# Side-chain edits in a nanobody against a DUF493 domain-containing protein

The starting design was a nanobody (VHH) that sat against a DUF493 domain-containing protein, its three CDR loops covering a helical face and the neighbouring strands. Every structure here was predicted, and every statement about binding was inferred from those predictions rather than measured. Residues are numbered sequentially along each chain, not by an antibody scheme.

Target sequence: MDKKIEEFYERLKVELDNSNNWPAEYLFKFIVPTVDDNVMRVENAFDCMGAVIKTTKSKTGKFTSVSVDVTMKNADEIIAKYQEVGTIKGIVSL

Starting design: EVQLVESGGGVVQPGGSLRLSCAASGFFSGQFRSYWYRQAAGIERELIARINRNKTTKYVDSVKGRFTISRDNSENTMYLQMNSLRAEDTGLYYCAKLVFDLSAFKLKWIWGQGTLVTVSS

Co-folded model of the target and the binder:
Amino acid sequence: MDKKIEEFYERLKVELDNSNNWPAEYLFKFIVPTVDDNVMRVENAFDCMGAVIKTTKSKTGKFTSVSVDVTMKNADEIIAKYQEVGTIKGIVSL
Amino acid sequence: EVQLVESGGGVVQPGGSLRLSCAASGFFSGQFRSYWYRQAAGIERELIARINRNKTTKYVDSVKGRFTISRDNSENTMYLQMNSLRAEDTGLYYCAKLVFDLSAFKLKWIWGQGTLVTVSS
Repeated sequence: MDKKIEEFYERLKVELDNSNNWPAEYLFKFIVPTVDDNVMRVENAFDCMGAVIKTTKSKTGKFTSVSVDVTMKNADEIIAKYQEVGTIKGIVSL
Repeated sequence: EVQLVESGGGVVQPGGSLRLSCAASGFFSGQFRSYWYRQAAGIERELIARINRNKTTKYVDSVKGRFTISRDNSENTMYLQMNSLRAEDTGLYYCAKLVFDLSAFKLKWIWGQGTLVTVSS
């Protein structure tokens, strides 16, 4: 297990908890290559959560920005979403 | 890339007031805490105030009751209202934000260039 990654998520959880009163609205922003089902895969990760999702293609059409405004129950749920969509090749989670 | 730009600095008499602004440009989300720091000549940069996304605040003792940090989340803008200014408040004022880099698995500090506040009679 990579200690650097574990320490990152531990620090992320601390910062999320210090900055929010849960449950809270949280804005995810992702950039994915506009290929395969990448946008659909991001959208599917937030199915049935009442998320408001907006997408915008880059000028060249090579990348798509996906914004997800959704109520999250706690920091662990947010981290799980970053980990779930983080498997998409070429994704940038912002 | 996130860039921060401070404004509102200037020359003011003791007892006067200034309002600093920190505008964020570029893309960011998950931003948690925003900070004001200051640096007087020959001294290390000092944290003076912070504000969380939920708008809770913390101040160093030397500015409590005189400075107020606030934020407008819809405008990605943070403010520092400075009242009852003193000569020792003179310095370069920086805003800072903590952002994620999930690709490198690290939290990253983003700093502005600073805005100068001079309090002199």

CDR3 laid Phe100, Leu102, Phe105 and Leu107 around the target's helical Phe8, while its Leu98 met target Glu15. In CDR1, Phe32 rested on target Leu12, Glu15, Leu16 and Ser19, Arg33 formed a salt bridge with Glu15, and Phe27 reached target Leu94. In CDR2, Asn52 and Arg53 hydrogen-bonded to the target backbone at Asn18 and Glu25, respectively. This design served as the first template, the best design so far, from which each mutant was made and against which it was judged.

## S29F and G30E

Given S29F and G30E in CDR1, the mutant was expected to fall short of the template in binding. Ser29 had only grazed target Leu94, whereas Phe29 lay against target Leu27 and Lys29. Position 30 made no lasting contact in either form. The contacts did not explain the decline, though losing a flexible glycine may have strained the loop.

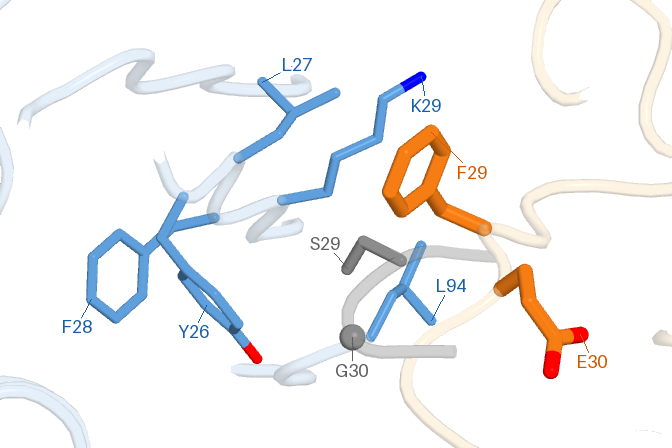
S29F and G30E near target Leu27, Lys29 and Leu94, with old side chains gray, new ones orange and target residues blue. Each close-up shows one of several predicted models, with close polar atoms joined by dashes; some don't hold up in repeat predictions, and the text doesn't count them.

## F32Y and R33A

With F32Y and R33A in CDR1, predicted binding stayed about level, and the template was kept. Tyr32 held on to target Leu12 and Leu16 but exchanged Glu15 and Ser19 for Tyr26. Ala33 gave up the arginine's contacts with target Glu15 and Asn18, suggesting that the salt bridge was dispensable.

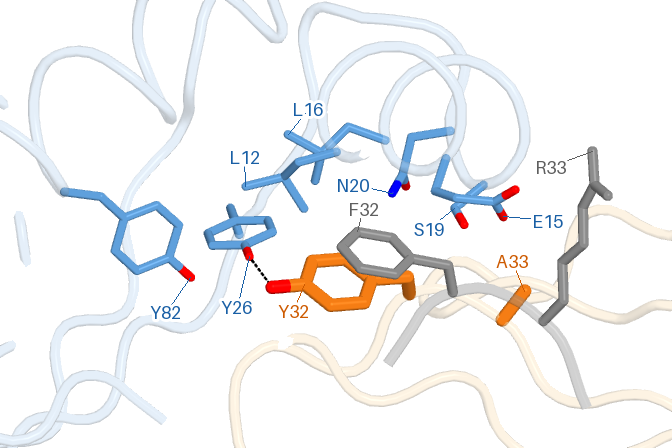
F32Y and R33A near target Leu12, Glu15, Leu16, Ser19 and Tyr26.

## S29F and F32Y

On this prediction, S29F with F32Y made binding weaker. Neither new ring settled on the target, so the packing of binder Phe32 against the helix was lost. Tyr32 had packed there in the preceding mutant, so its hydroxyl alone was an unlikely explanation.

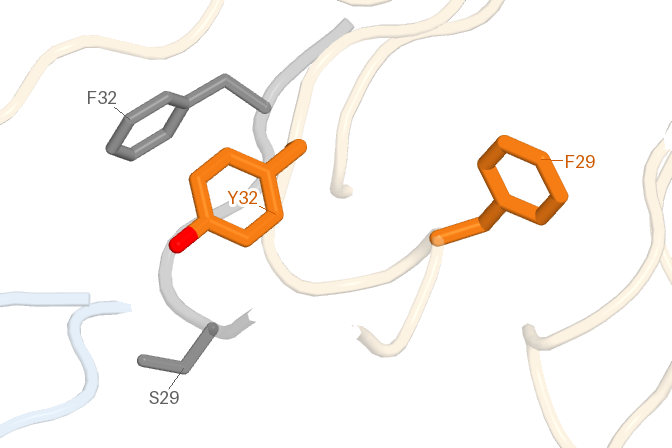
S29F and F32Y, with the old binder laid onto the new pose and no target residue near enough to draw.

## S29F and R33A

Computed affinity following S29F and R33A turned out essentially unchanged, and the template stood. Phe29 found no stable partner. Ala33 lost the salt bridge but nestled against target Ser19 and bonded to it through its own backbone, which may have compensated.

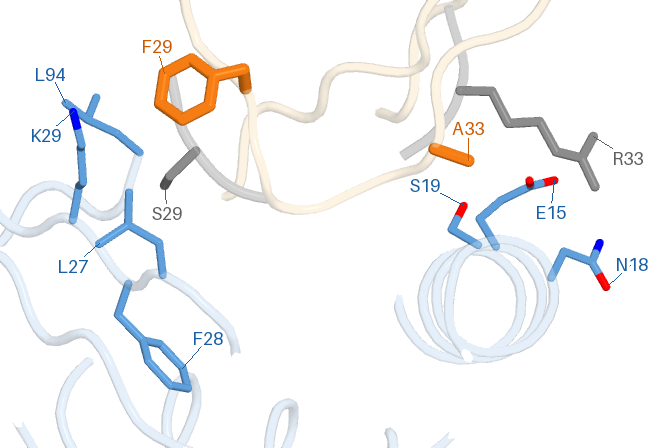
S29F and R33A near target Glu15, Asn18, Ser19, Leu27 and Leu94.

## R33A and N52R

Given R33A and the CDR2 edit N52R, the mutant was expected to surpass the template in binding. Ala33 again traded the salt bridge for target Ser19. Arg52 preserved the asparagine's contacts with target Asn18 and Ser19, and its longer side chain reached the adjoining loop, touching Asn20 and hydrogen-bonding to Asn21. Binder Leu107 also gained target Leu12.

Since both earlier R33A mutants had been neutral, the arginine's reach was a plausible source of the gain, although it was not tested alone. Both edits were carried forward.

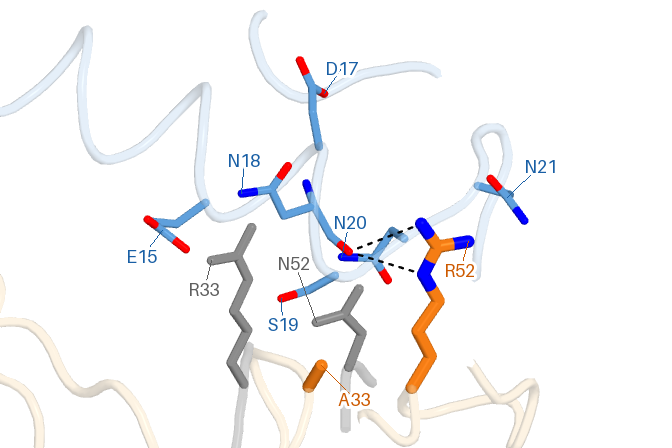
R33A and N52R near target Glu15, Asn18, Ser19, Asn20 and Asn21.

## D101N and F105L

With D101N and F105L in CDR3, predicted binding went up. Asp101 had merely brushed target Phe8, while the neutral Asn101 rested on Leu94. Leu105 retained target Ile5 and Phe8 but released Tyr9. New hydrogen bonds ran from binder Leu102, Ser103 and Arg52 to the target backbone at Ser93, Ile91 and Ser19, respectively.

Removing a charge, trimming a ring, or both may have let CDR3 settle along the target's terminal strand. This mutant became the template.

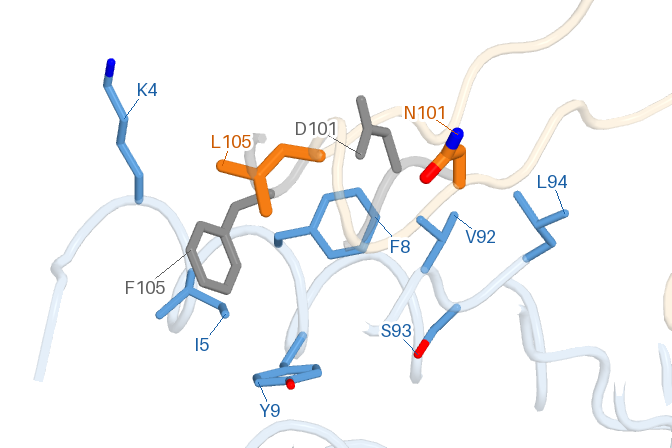
D101N and F105L near target Ile5, Phe8, Tyr9, Ser93 and Leu94.

## L102I and K106S

As modelled, L102I and K106S in CDR3 weakened binding. Ile102 kept the leucine's contacts with target Phe8, Tyr9, Tyr82 and Ser93, and position 106 still only skimmed Phe8. Elsewhere CDR1 gained hydrogen bonds, but binder Phe100 left target Phe8, and Arg52 lost its bond to target Ser19 and its contact with Asn20. The cost may therefore have been indirect.

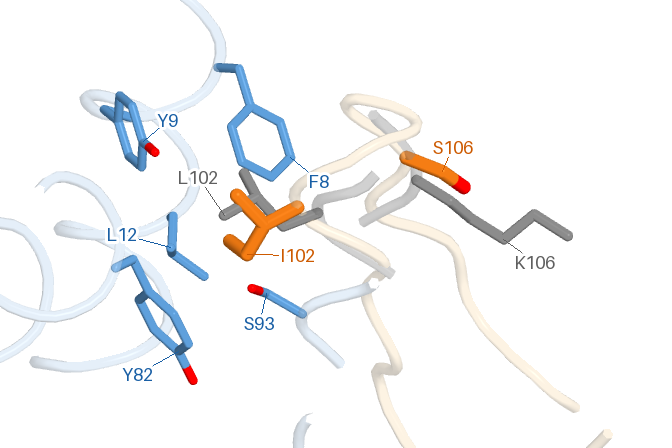
L102I and K106S near target Phe8, Tyr9, Tyr82 and Ser93.

## L102I and S103A

Predicted affinity following L102I and S103A turned out far lower. Binder Ser103 had bonded to the backbone of target Ile91 and Ser93 and touched Val92. Alanine, lacking the hydroxyl, held none of these. Ile102 also lost target Tyr9 and the backbone pairing with Ser93, suggesting that the serine helped fasten CDR3 to the strand.

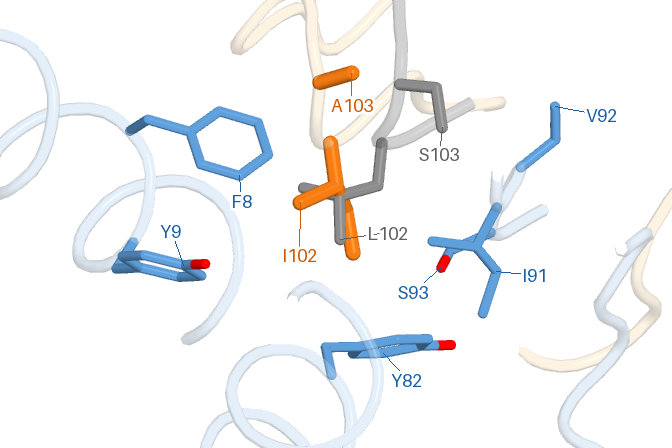
L102I and S103A near target Tyr9, Tyr82, Ile91, Val92 and Ser93.

## F28D and S29F

Given F28D and S29F in CDR1, the mutant was expected to bind far less well than the template. Binder Phe28 had covered target Leu27; Asp28 instead formed a salt bridge with Lys29, while binder position 29 remained unengaged. Binder Gln31 lost target Tyr26, and Leu107 loosened from the helix. An ion pair, which competes with water, may have been a poor replacement for hydrophobic packing.

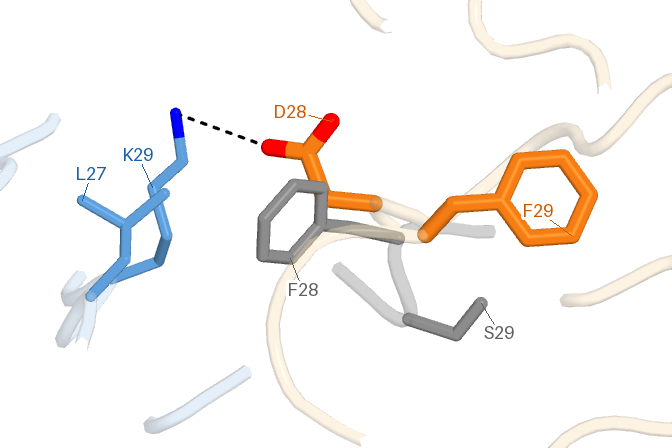
F28D and S29F near target Leu27 and Lys29.

## Q31H and N101S

With Q31H in CDR1 and N101S in CDR3, modelled binding went down. His31 kept target Tyr26 and added hydrogen bonds to Asn20 and Leu27. However, the shorter Ser101 lost target Leu94, as did binder Phe100, and Leu102 no longer paired with the backbone of target Ser93. Losses along the strand apparently outweighed the gains in CDR1.

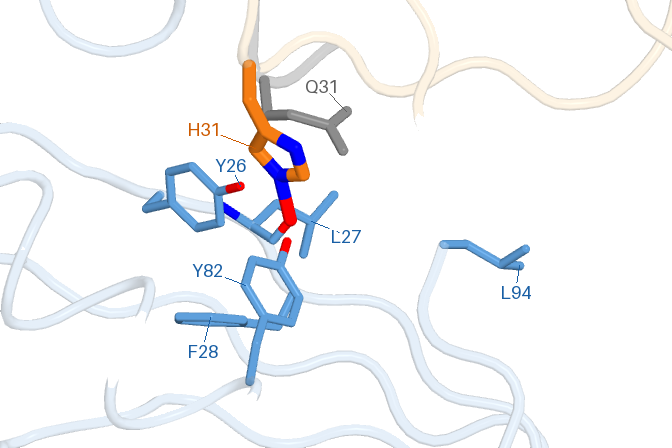
Q31H near target Tyr26, Leu27, Tyr82 and Leu94.

## F100I and L102I

On this prediction, F100I and L102I made binding weaker. The ring of binder Phe100 had spanned target Phe8, Leu12, Tyr82 and Leu94, whereas the smaller Ile100 reached only Leu94. Ile102 matched the leucine's contacts, but binder Leu107 and Trp109 lost target Glu15. Thinner coverage of the helix was a likely cause.

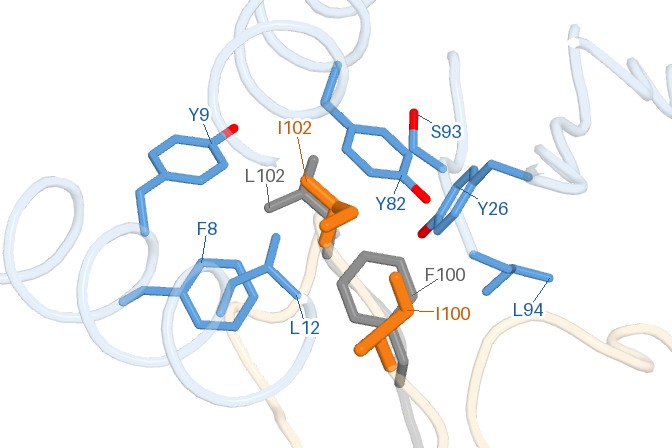
F100I and L102I near target Phe8, Leu12, Tyr82, Ser93 and Leu94.

## N54D and L102I

Computed affinity following N54D in CDR2 and L102I turned out lower. Position 54, previously free, just grazed target Asn21, and Ile102 retained the leucine's partners. Despite gains in CDR1, binder Phe100 lost target Phe8 and Ser103 lost target Val92. Isoleucine branches close to the backbone and may have disturbed its neighbours, though the added charge could also have mattered.

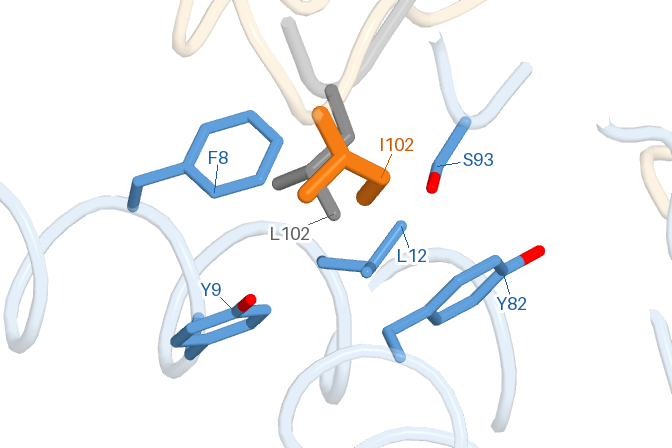
L102I near target Phe8, Tyr9, Leu12, Tyr82 and Ser93.

## Q31F and N54D

Given Q31F and N54D, binding was expected to fall well short of the template's. Phe31 kept target Tyr26 and added Leu16 and a backbone hydrogen bond to Asn20, while position 54 stayed clear of the target. Binder Trp109 lost target Glu15, but the contacts did not account for so large a decline.

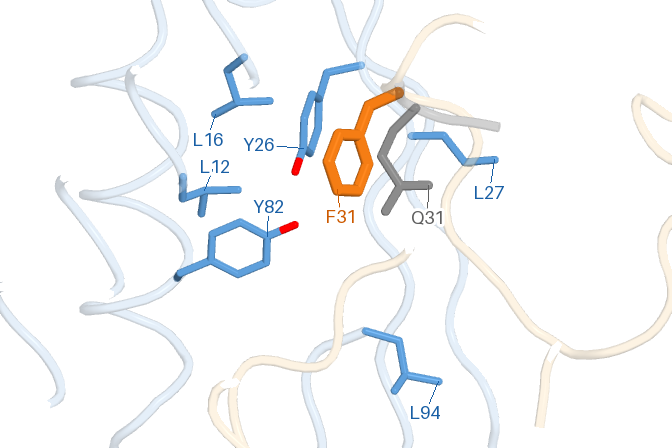
Q31F near target Leu12, Leu16, Tyr26 and Leu27.

## Q31F and K106S

With Q31F and K106S, predicted binding dropped. Here Phe31 left target Tyr26 and only brushed Leu94, and Ser106 remained as peripheral as the lysine. Binder Ala33 lost its bond to target Ser19, Arg53 its salt bridge to Asp69, and Phe100 its contact with Phe8, consistent with a shift of the whole binder.

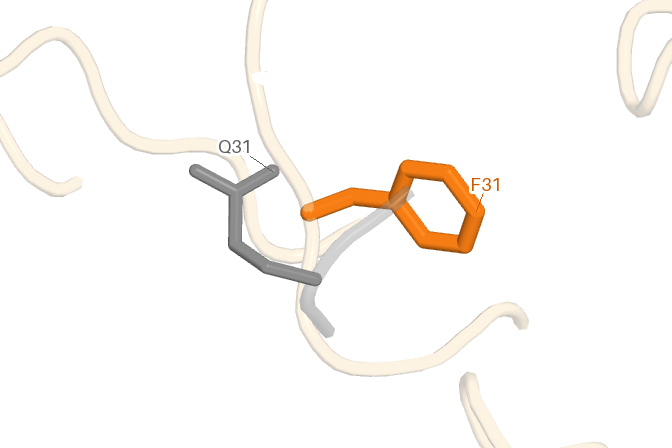
Q31F, with the old binder laid onto the new pose and no target residue within drawing range.

## F100I and K106S

As computed, F100I and K106S made binding weaker. This time Ile100 kept all the phenylalanine's partners, and position 106 still skimmed target Phe8. Binder Arg52, Leu107 and Trp109 lost target Asn20, Phe8 and Glu15, respectively. Isoleucine may have filled the site less well than a flat ring even when touching the same residues, although K106S could have contributed.

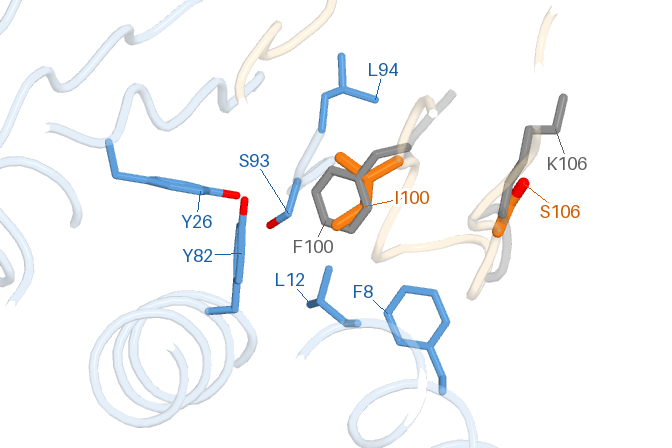
F100I and K106S near target Phe8, Leu12, Tyr82 and Leu94.

## F100W and L102Y

Modelled affinity following F100W and L102Y turned out much lower. Trp100 hydrogen-bonded to target Tyr82 and reached Tyr26 but abandoned Phe8 and Leu94. Tyr102 added target Leu12 and a hydrogen bond to Tyr9. Meanwhile binder Leu107 and Trp109 lost target Glu15, so the larger rings may have pushed the far end of CDR3 away from the helix.

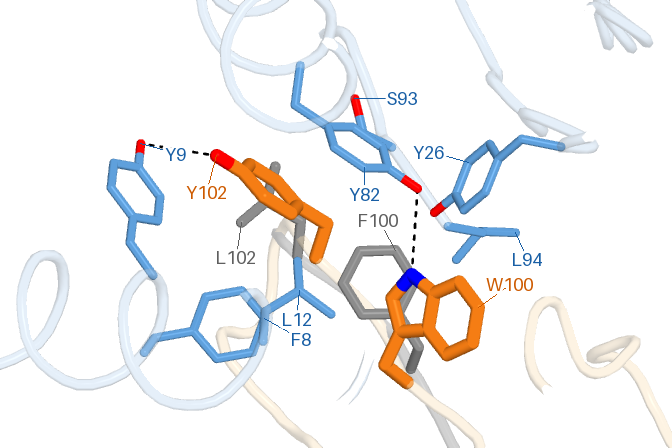
F100W and L102Y near target Phe8, Tyr9, Leu12, Tyr26 and Tyr82.

## F32Y and N101S

Given F32Y and N101S, the mutant was expected to fall far behind the template in binding. Binder Phe32 had gripped the helix and Asn101 had met target Leu94, but the mutant could not be placed reliably, leaving its contacts unknown. Disturbing both sites together may have been too costly.

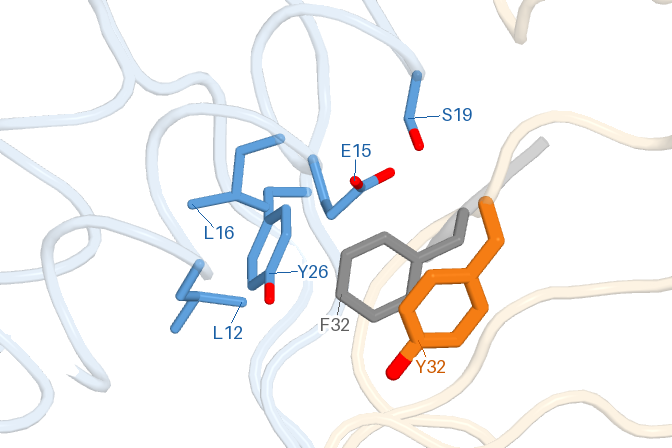
F32Y near target Leu12, Glu15, Leu16, Ser19 and Tyr26.

## F32R and L102E

With F32R and L102E, predicted binding fell steeply, and the binder's position was again uncertain. The edits put charges where Phe32 had covered target Leu12 and Leu16, and where Leu102 had met target Phe8, Tyr9 and Tyr82. Such largely nonpolar surfaces probably could not repay the cost of stripping water from charged groups.

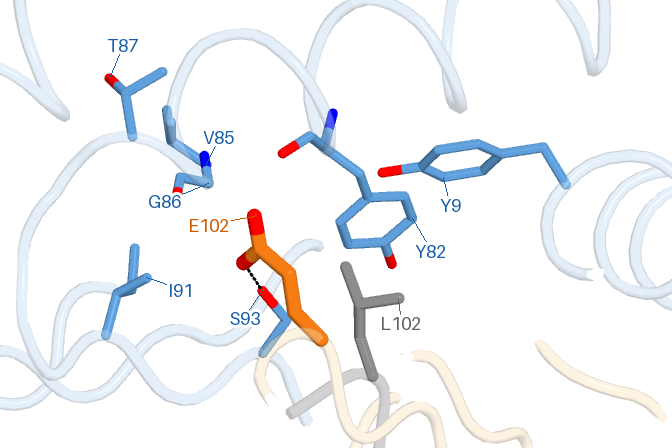
L102E near target Tyr9, Tyr82, Ile91 and Ser93.

## S103V and K108Q

On this prediction, S103V and K108Q in CDR3 made binding much weaker. Position 108 had no steady contact before or after. Val103 lost the serine's hold on target Ile91, Val92 and Ser93, and binder Ala33 and Arg52 loosened around target Ser19. As with alanine, the missing hydroxyl was the likeliest explanation.

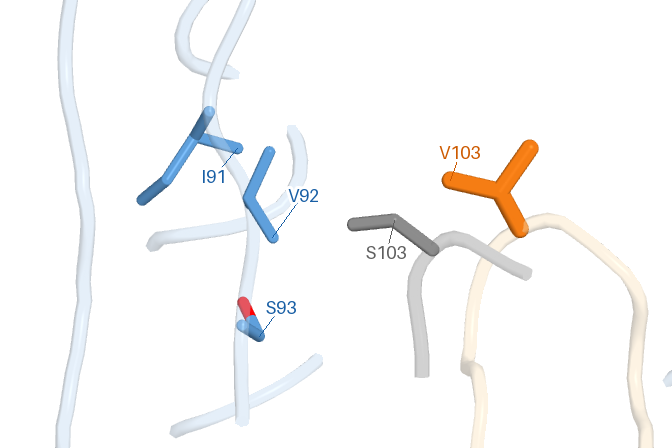
S103V near target Ile91, Val92 and Ser93.

## The design with R33A, N52R, D101N and F105L

The best design overall carried R33A, N52R, D101N and F105L. It was predicted to bind far better than the starting design, and its interface was modelled with moderate confidence.

Final design: EVQLVESGGGVVQPGGSLRLSCAASGFFSGQFASYWYRQAAGIERELIARIRRNKTTKYVDSVKGRFTISRDNSENTMYLQMNSLRAEDTGLYYCAKLVFNLSALKLKWIWGQGTLVTVSS

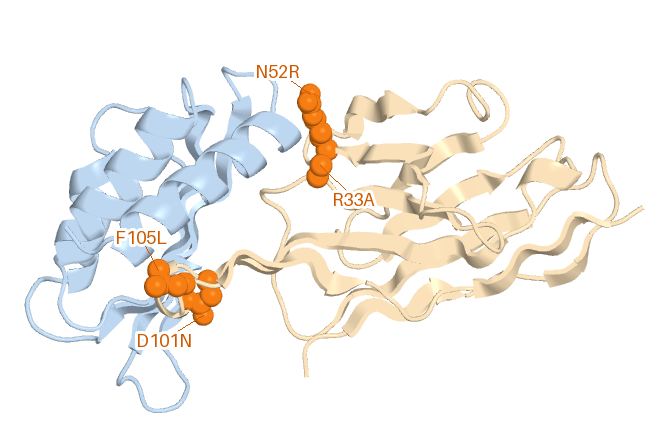
The final complex, with the target pale blue, the binder pale orange and the side chains changed from the start as orange spheres.

Because the edits came in pairs, preferences at single positions remained inferences. The predictions favored hydrophobic side chains of matched size over the target's helical face: binder Phe32 against Leu12 and Leu16, and Phe100, Leu102, Leu105 and Leu107 around Phe8. Binder Phe28 and Gln31 extended the interface onto target Leu27 and Tyr26. At the margins, polar anchors were favored. Along the target's terminal strand these were a neutral Asn101, the backbone of Leu102 and the hydroxyl of Ser103; near target Ser19 and Asn20, they were a long Arg52 and the backbone of a small Ala33.

The predictions disfavored mutants that placed charges at binder positions 28, 32 or 102, isoleucine or larger rings at 100 and 102, or rings at 31, and those that removed the hydroxyl at 103. New local contacts often accompanied weaker predicted binding, and the favored binder was one that kept its hold on the helix, the adjoining loop and the terminal strand together.